Scientist: The site on this bacterial sulfurtransferase features a methionine, set on a loop between two helical phenylalanines. We start with a helical minibinder of 94 residues.

Target: MEKNMSANFTEVVQNAQEGLEVLKANEAQAALNADPNTMILDVRDEGDLNLTGIIPGTVNVSMGTLYFKADHNMPAEFQDPNLGDKDRPIITTCTLGMVACIAAKTLKDYGFKNVKVLEGGNQAWKEAGLPLEEA

Starting design: SREELDRWFEELKRRYRRIKERVERLPDDIEVEDFEYELERAYERLVENMRRAGDNERRARRVLRRYEEIVRFYEYMLRQLEEEEREERRRRRQ

Modelled complex:
């Protein structure tokens, strides 16, 4: 498939969303309650986490490190142990949910089997009145 | 302590600069453009995130820890590129 080198951010996000399951905030909370092994993966830079706070139990792996931390072909010292099981249910998030779609596509391309996206990100979670912690 | 964080920040900046210098010495036939672009982005983000952390030492330490991981990754990738170049040079001489 030829890629348009002039694609904009909205097109990149839309392309990443194809084939992804997207969850509203209350659906994401229900998924966490139904399967305690589910991981919230927040792909923001650490400096941005307190824009909304974090969902309790969040694993933070910035988008800029995800490329090698999720790659099982890398030496173990570069991998994140939380990303060691490609069958583990993952819900990706960020502030508004757009970068989280790109992260989810990256994980699926790496063979992760159960990757979903929090629609609207931590902002939607906050607006739904769901619990948040300070980072 | 704040002095420890400042020293760590200066050390990270030196390590990024050294990676850049070594990449620039690689032969022109090695494709490094994406590596150089991402390295420059990482350096800019380190500086900006440290500025945004301000006096918050806990957040500054988190930023430094993350960029330590990133710089180690770039150091590893650079070593792989340099080893591939040495192997190609040996093959050409045989």
């Amino acid at each position: 498939m030829e890629k348009n080198m002039s694609a904009n951010f909205t097109e990149v996000v839309q392309n990443a969303q194809e084939g992804l399951e997207v969850l509203k905030a209350n659906e994401a909370q229900a998924a966490l309650n139904a399967d305690p092994n589910t991981m919230i993966l927040d792909v923001r830079d650490e400096g941005d986490l307190n824009l909304t706070g974090i969902i309790p139990g969040t694993v933070n792996v910035s988008m800029g490190t995800l490329y090698f931390k999720a790659d099982h072909n890398m030496p173990a010292e570069f991998q994140d142990p939380n990303l060691g099981d490609k069958d583990r249910p993952i819900i990706t998030t960020c502030t508004l949910g757009m970068v989280a779609c790109i992260a989810a596509k990256t994980l699926k391309d790496y063979g992760f089997k159960n990757v979903k996206v929090l629609e609207g990100g931590n902002q939607a979670w906050k607006e739904a009145g769901l619990p948040l912690e300070e980072a | 302590s704040r002095e420890e964080l400042d020293r760590w920040f200066e050390e990270l900046k030196r390590r990024y600069r050294r990676i850049k210098e070594r990449v620039e010495r690689l032969p022109d036939d090695i494709e490094v453009e994406d590596f150089e672009y991402e390295l420059e982005r990482a350096y800019e983000r380190l500086v900006e995130n440290m500025r945004r952390a301000g006096d918050n030492e806990r957040r500054a330490r988190r930023v430094l820890r993350r960029y330590e991981e990133i710089v180690r990754f770039y150091e590893y990738m650079l070593r792989q590129l340099e080893e591939e170049e040495r192997e190609e040079r040996r093959r050409r001489r045989q």

Colleague: All structures and outcomes here are computed, not measured, with each change in binding read from how a model scores the predicted interface. The binder meets the target mainly through its third helix.

Scientist: What happens with F73Y and Y76W?

Colleague: The score is about level, so the parent sequence stays. The binder's Phe73 rests against target Phe68, Met74 and Phe78; tyrosine keeps these and adds Tyr67. Trp76, like Tyr76, covers target Met74, Pro75 and Phe78. This greasy patch seems to accept different aromatic rings.

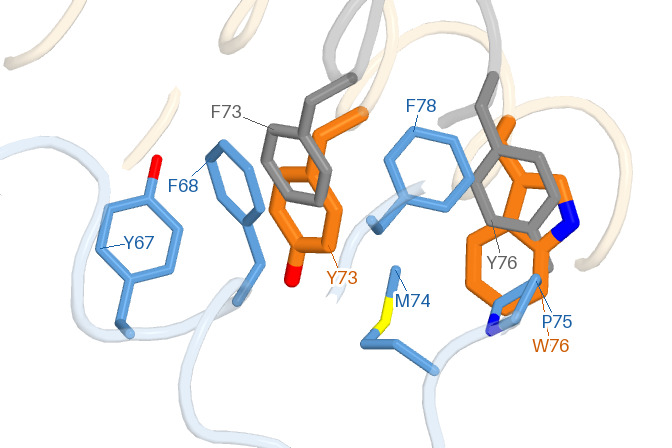
F73Y and Y76W beside target Tyr67, Phe68, Met74, Pro75 and Phe78, with old side chains gray, new ones orange and target residues blue. The close-ups each come from a single predicted structure, whose polar contacts are dashed; the text counts only contacts that most of the models share.

Scientist: And R59S with R72Y?

Colleague: Again the score hardly moves, and neither is kept. Binder position 59 has no lasting contact either way. Arg72 only grazes target Phe78, whereas Tyr72 lies against it and hydrogen-bonds to target Glu77, without evident benefit.

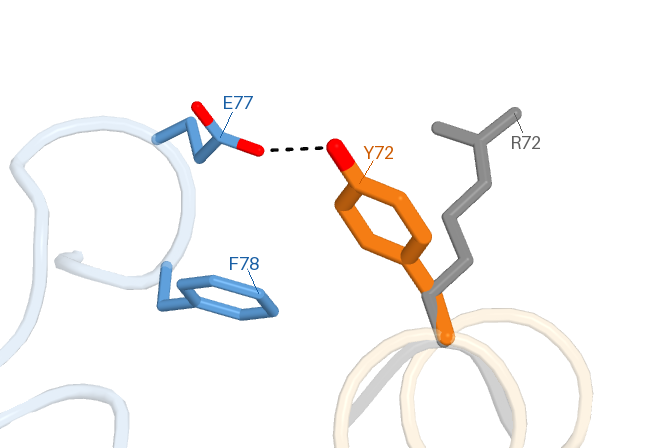
R72Y with target Glu77 and Phe78.

Scientist: How about N49Y and F73L?

Colleague: That design is inferior by the score and has no reliable predicted placement. Asn49, on the binder's second helix, only brushes target Asp45, while Phe73 sits in the hydrophobic patch. Leucine may cover that patch less well, though either replacement could be responsible.

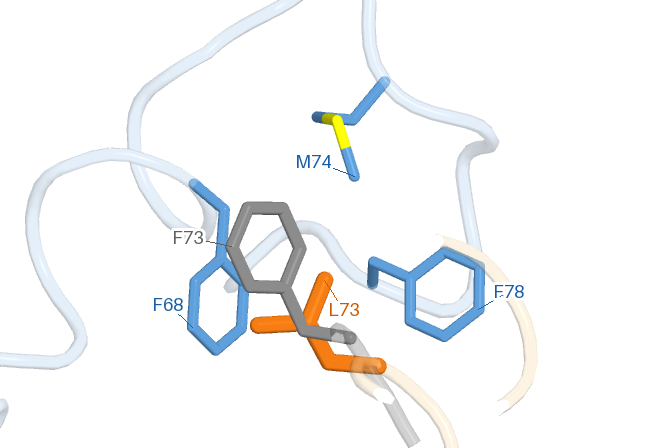
F73L with target Phe68, Met74 and Phe78.

Scientist: What do R62N and E69W do?

Colleague: They score as inferior, with the binding position uncertain. In the parent sequence, Arg62 lies against target Glu46 and hydrogen-bonds to the backbone of target Ala135. The binder's Glu69 forms a salt bridge with the target's Lys69, which tryptophan cannot do.

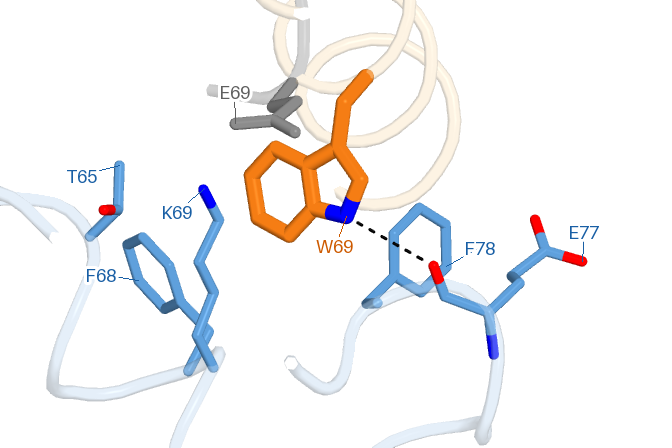
E69W among target Thr65, Phe68, Lys69, Glu77 and Phe78.

Scientist: Take R66L with Y74H.

Colleague: This pair is superior by the score and becomes the parent sequence. Arg66 forms salt bridges with target Asp45 and Glu46, while Leu66 just skims target Asp45, Ser62 and Thr65. Binder position 74 makes no consistent contact before or after. The contacts don't explain the gain, but those bridges look dispensable.

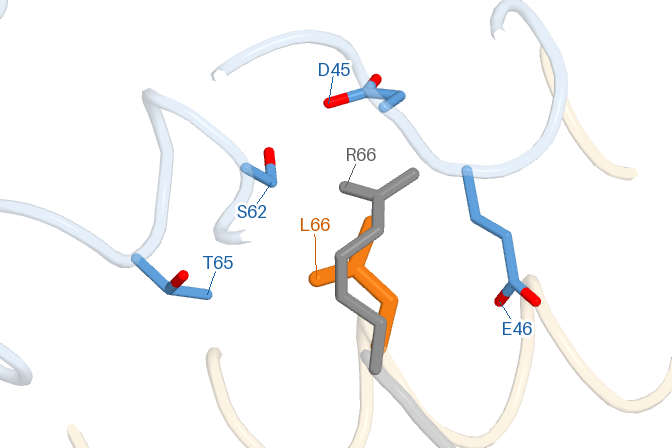
R66L with target Asp45, Glu46, Ser62 and Thr65.

Scientist: What comes of R59G and E69Y?

Colleague: By the score, a far inferior design that the model cannot confidently place. The binder's Arg59 has no stable contact to lose, though glycine can loosen a helix. Tyrosine removes the negative charge facing target Lys69, a plausible cost.

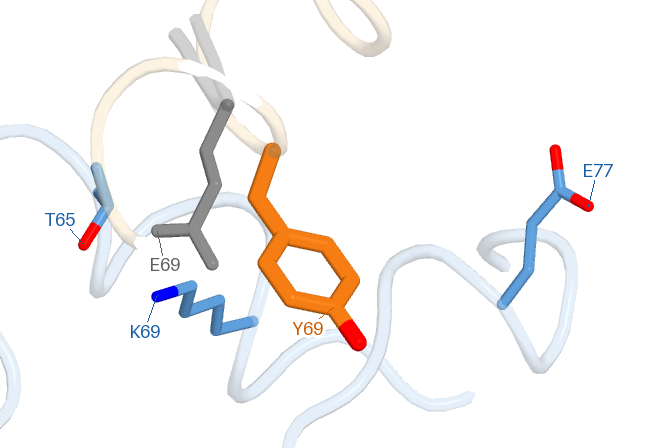
E69Y with target Thr65, Lys69 and Glu77.

Scientist: Suppose the replacements are N49Y and Y76P.

Colleague: The result scores as far inferior, with no dependable arrangement. The binder's Asn49 now has no regular partner, but Tyr76 covers target Met74, Pro75 and Phe78. Proline removes that ring and lacks the backbone hydrogen a helix needs, so it may do harm in both ways.

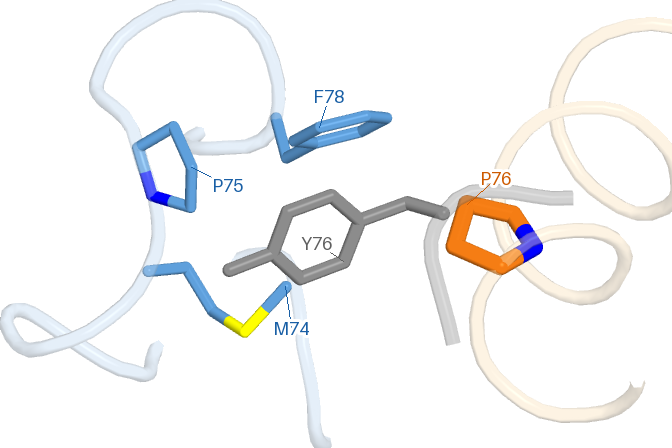
Y76P with target Met74, Pro75 and Phe78.

Scientist: And N49Q with R72M?

Colleague: The score is essentially unchanged, and the parent sequence stands. Gln49 stays clear of the target, like Asn49. The binder's Arg72 now has a salt bridge to target Glu77, which Met72 trades for a glancing touch on Phe78. That bridge appears optional.

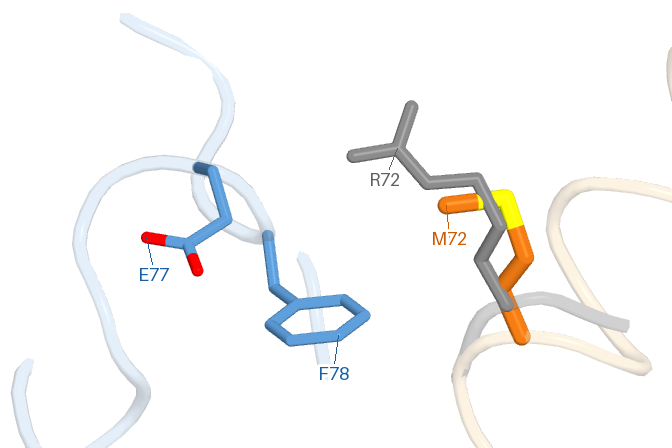
R72M with target Glu77 and Phe78.

Scientist: How does E69Y fare with F73M?

Colleague: It is far inferior by the score, and its placement is unresolved. The binder gives up both the acid paired with target Lys69 and the ring against target Phe68 and Met74. Flexible methionine may substitute poorly for a flat ring, but E69Y also features in an earlier large loss.

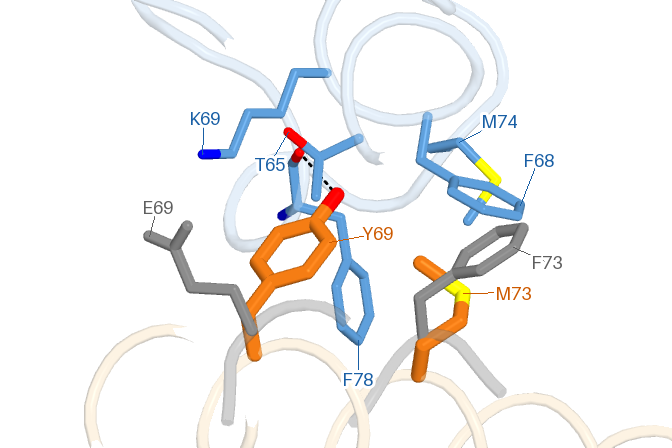
F73M and E69Y with target Thr65, Phe68, Lys69, Met74 and Phe78.

Scientist: What about I70N and Y76M?

Colleague: The score rates that far inferior, and no convincing complex emerges. The binder's Ile70 leans on target Thr65, and asparagine puts a polar group in place of that hydrocarbon. Met76 removes the ring over target Met74, Pro75 and Phe78. Either could weaken the packing.

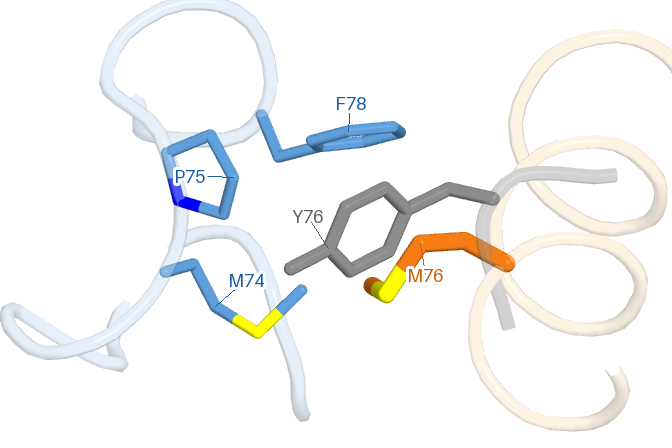
Y76M with target Met74, Pro75 and Phe78.

Scientist: Consider R45H with Y76F.

Colleague: They roughly tie with the parent sequence and are not adopted. Binder position 45, on the second helix, holds no contact with either side chain. Phe76 keeps target Met74, Pro75 and Phe78, suggesting the tyrosine hydroxyl contributes little.

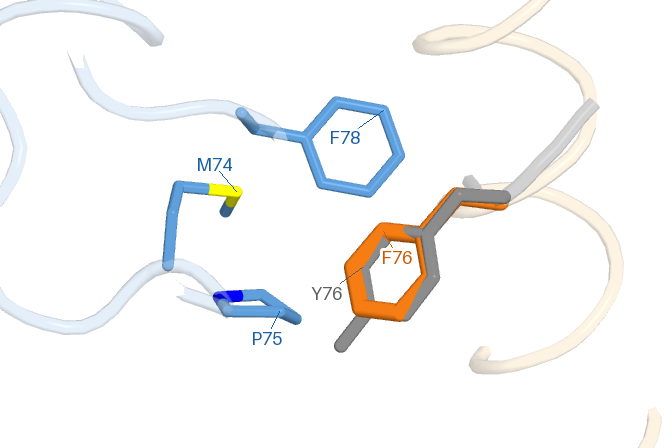
Y76F with target Met74, Pro75 and Phe78.

Scientist: What follows from N49L and R59Q?

Colleague: No real change in score, so neither carries forward. Leu49 brushes target Asp45 and Gln59 brushes target Gly47, where the old residues have no persistent contact. Such light touches apparently add little.

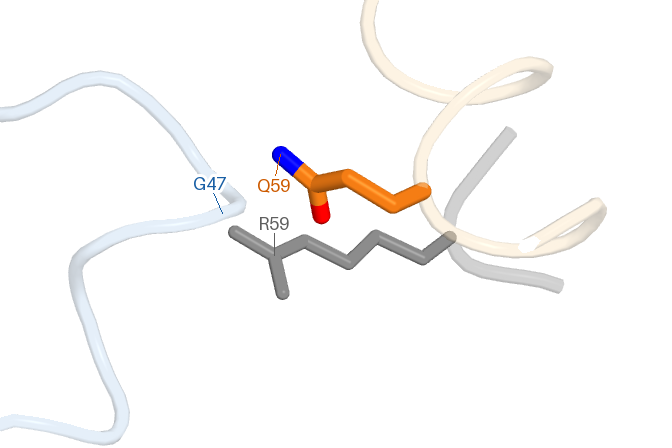
R59Q with target Gly47.

Scientist: And R62I together with F73A?

Colleague: Far inferior by the score, without a trustworthy placement. The binder's Arg62 rests on target Glu46, and branched, nonpolar isoleucine may suit that acid poorly. Alanine leaves only a methyl where Phe73 meets target Phe68 and Met74, probably opening a gap.

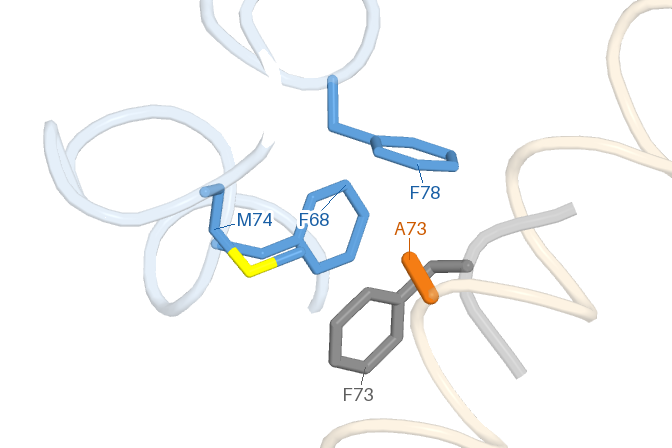
F73A with target Phe68, Met74 and Phe78.

Scientist: Where do R52D and L66K land?

Colleague: About even with the parent sequence, which remains. Position 52, on the binder's second helix, engages nothing consistently with either charge. Lys66 replaces leucine's faint contacts with a salt bridge to target Asp45, yet the pair gains nothing, again suggesting that a bridge here is unnecessary.

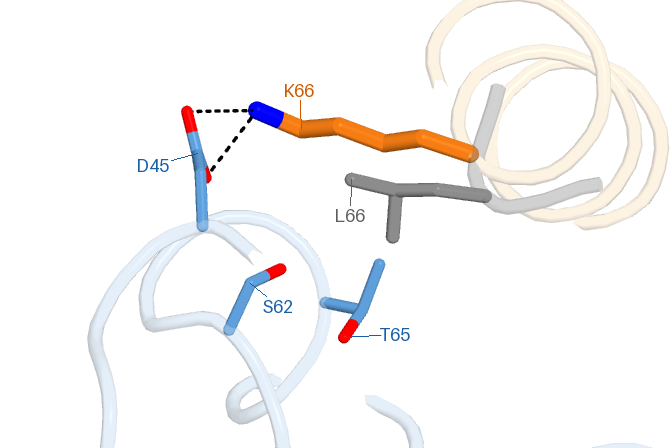
L66K with target Asp45, Ser62 and Thr65.

Scientist: What of N49Y with Y76I?

Colleague: The score makes it far inferior, and the model finds no settled position. The binder's Asn49 has no firm contact, while isoleucine may be too short to span target Met74, Pro75 and Phe78 as Tyr76 does. However, every design with N49Y loses, so its share is unknown.

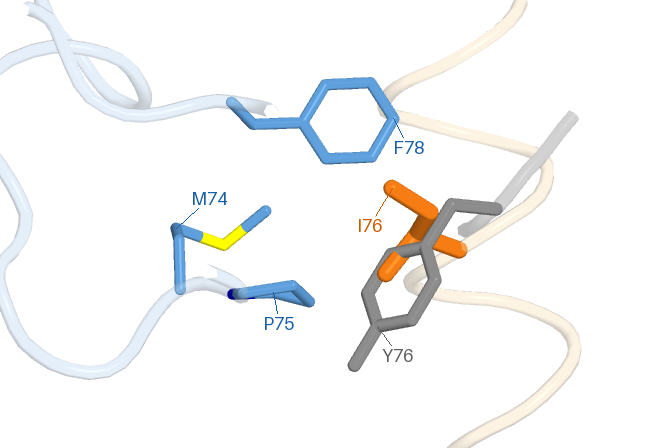
Y76I with target Met74, Pro75 and Phe78.

Scientist: How do V23A and R62S turn out?

Colleague: Far superior by the score, and both enter the parent sequence. Position 23, on the binder's first helix, stays off the target. The binder's Ser62 packs against target Glu46, as Arg62 does. A small side chain might let the helix settle more comfortably, but the contacts don't show why, and V23A could contribute.

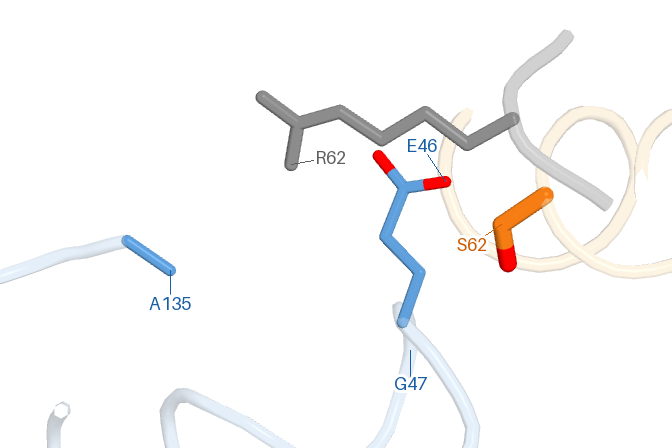
R62S with target Glu46, Gly47 and Ala135.

Scientist: What is the effect of R58G and E69D?

Colleague: The design is inferior by the score. Glycine loses Arg58's light touches on target Asn50 and Ala135. The binder's Asp69 keeps the salt bridge and also packs against target Lys69, so charge alone does not secure the result. Aspartate's shorter reach may matter, as may the weaker helix preference of both new residues.

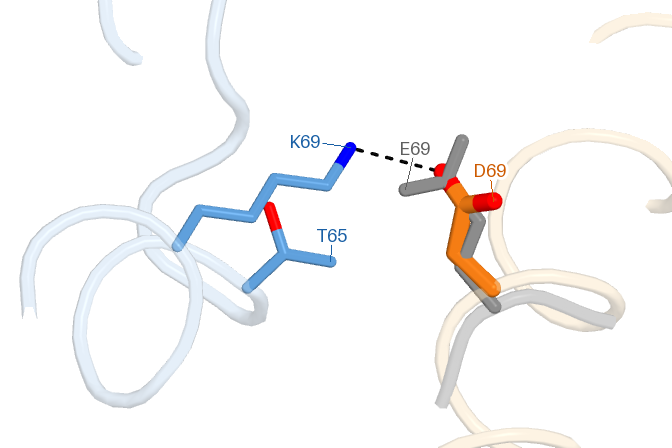
E69D with target Thr65 and Lys69.

Scientist: And L66F with E69K?

Colleague: That combination scores as far inferior and cannot be positioned with confidence. The binder's Leu66 now nestles against target Asp45 and Ser62, where phenylalanine might crowd. E69K sets a positive charge opposite the target's lysine, presumably turning attraction into repulsion.

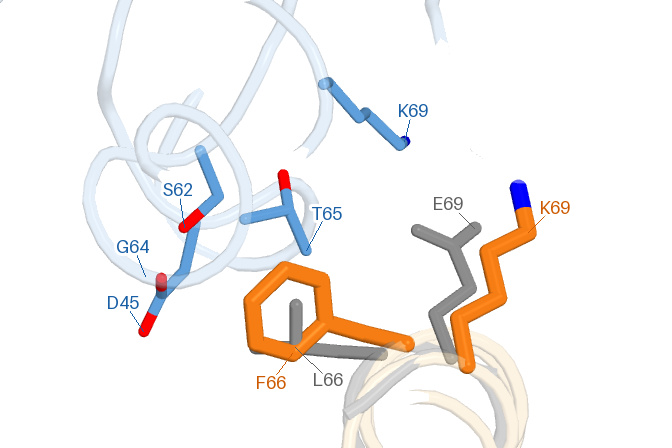
L66F and E69K with target Asp45, Ser62, Gly64, Thr65 and Lys69.

Scientist: What happens with R59Y and H74D?

Colleague: They are superior by the score and are kept. In this parent sequence, Arg59 hydrogen-bonds to the backbone of target Gly47 and forms a salt bridge with Asp48. Tyr59 instead packs on Gly47, whose lack of a side chain may leave room for a ring. The binder's Asp74 grazes target Tyr67, as His74 does, and Tyr76 loses its contact with target Met74. Neither replacement can take sole credit.

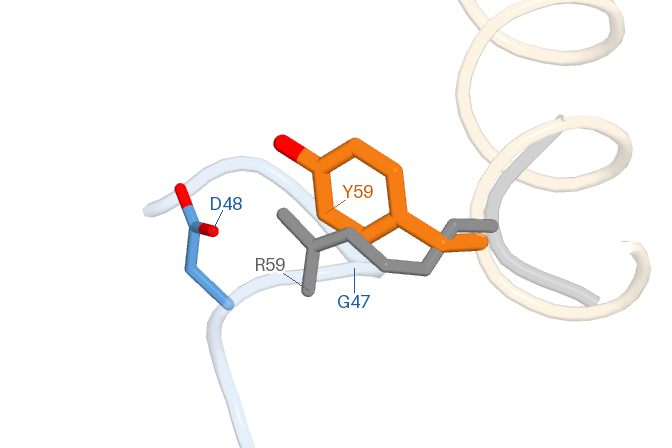
R59Y with target Gly47 and Asp48.

Scientist: Which design is best overall?

Colleague: The one carrying V23A, R59Y, R62S, R66L and Y74D, the last by way of histidine. It is far superior to the start by the score, with a confidently predicted interface.

Final design: SREELDRWFEELKRRYRRIKERAERLPDDIEVEDFEYELERAYERLVENMRRAGDNERYARSVLRLYEEIVRFDEYMLRQLEEEEREERRRRRQ

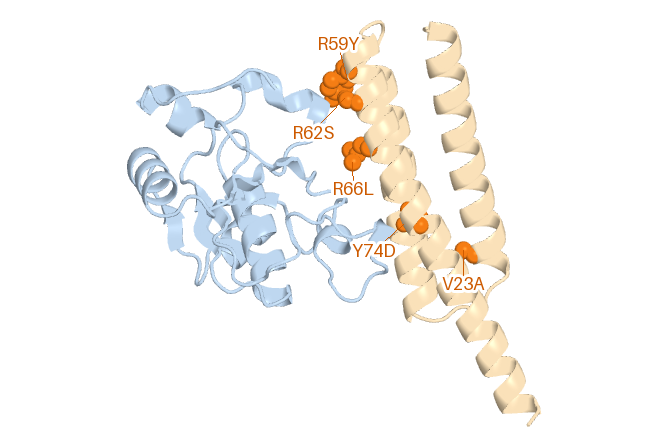
The final complex, with the target pale blue, the binder pale orange and side chains that differ from the start as orange spheres.

Scientist: So what does this target want from a binder?

Colleague: The predictions favor a helix with aromatic rings at binder positions 73 and 76, covering target Tyr67, Phe68, Met74, Pro75 and Phe78. They also favor glutamate at 69, facing the target's lysine, and Ile70 against target Thr65.

Along the target's acidic stretch, the best design packs Leu66 on Asp45, Ser62 on Glu46 and Tyr59 on Gly47, while the binder's Arg65 supplies a salt bridge to Glu46. Additional bridges from 59, 66 or 72 seem unnecessary.

The predictions argue against replacing Glu69, removing either ring, or putting glycine or proline in this helix, and they cast doubt on Tyr49 and Asn70 in the binder. Every design changes a pair of residues, so these individual preferences remain inferences.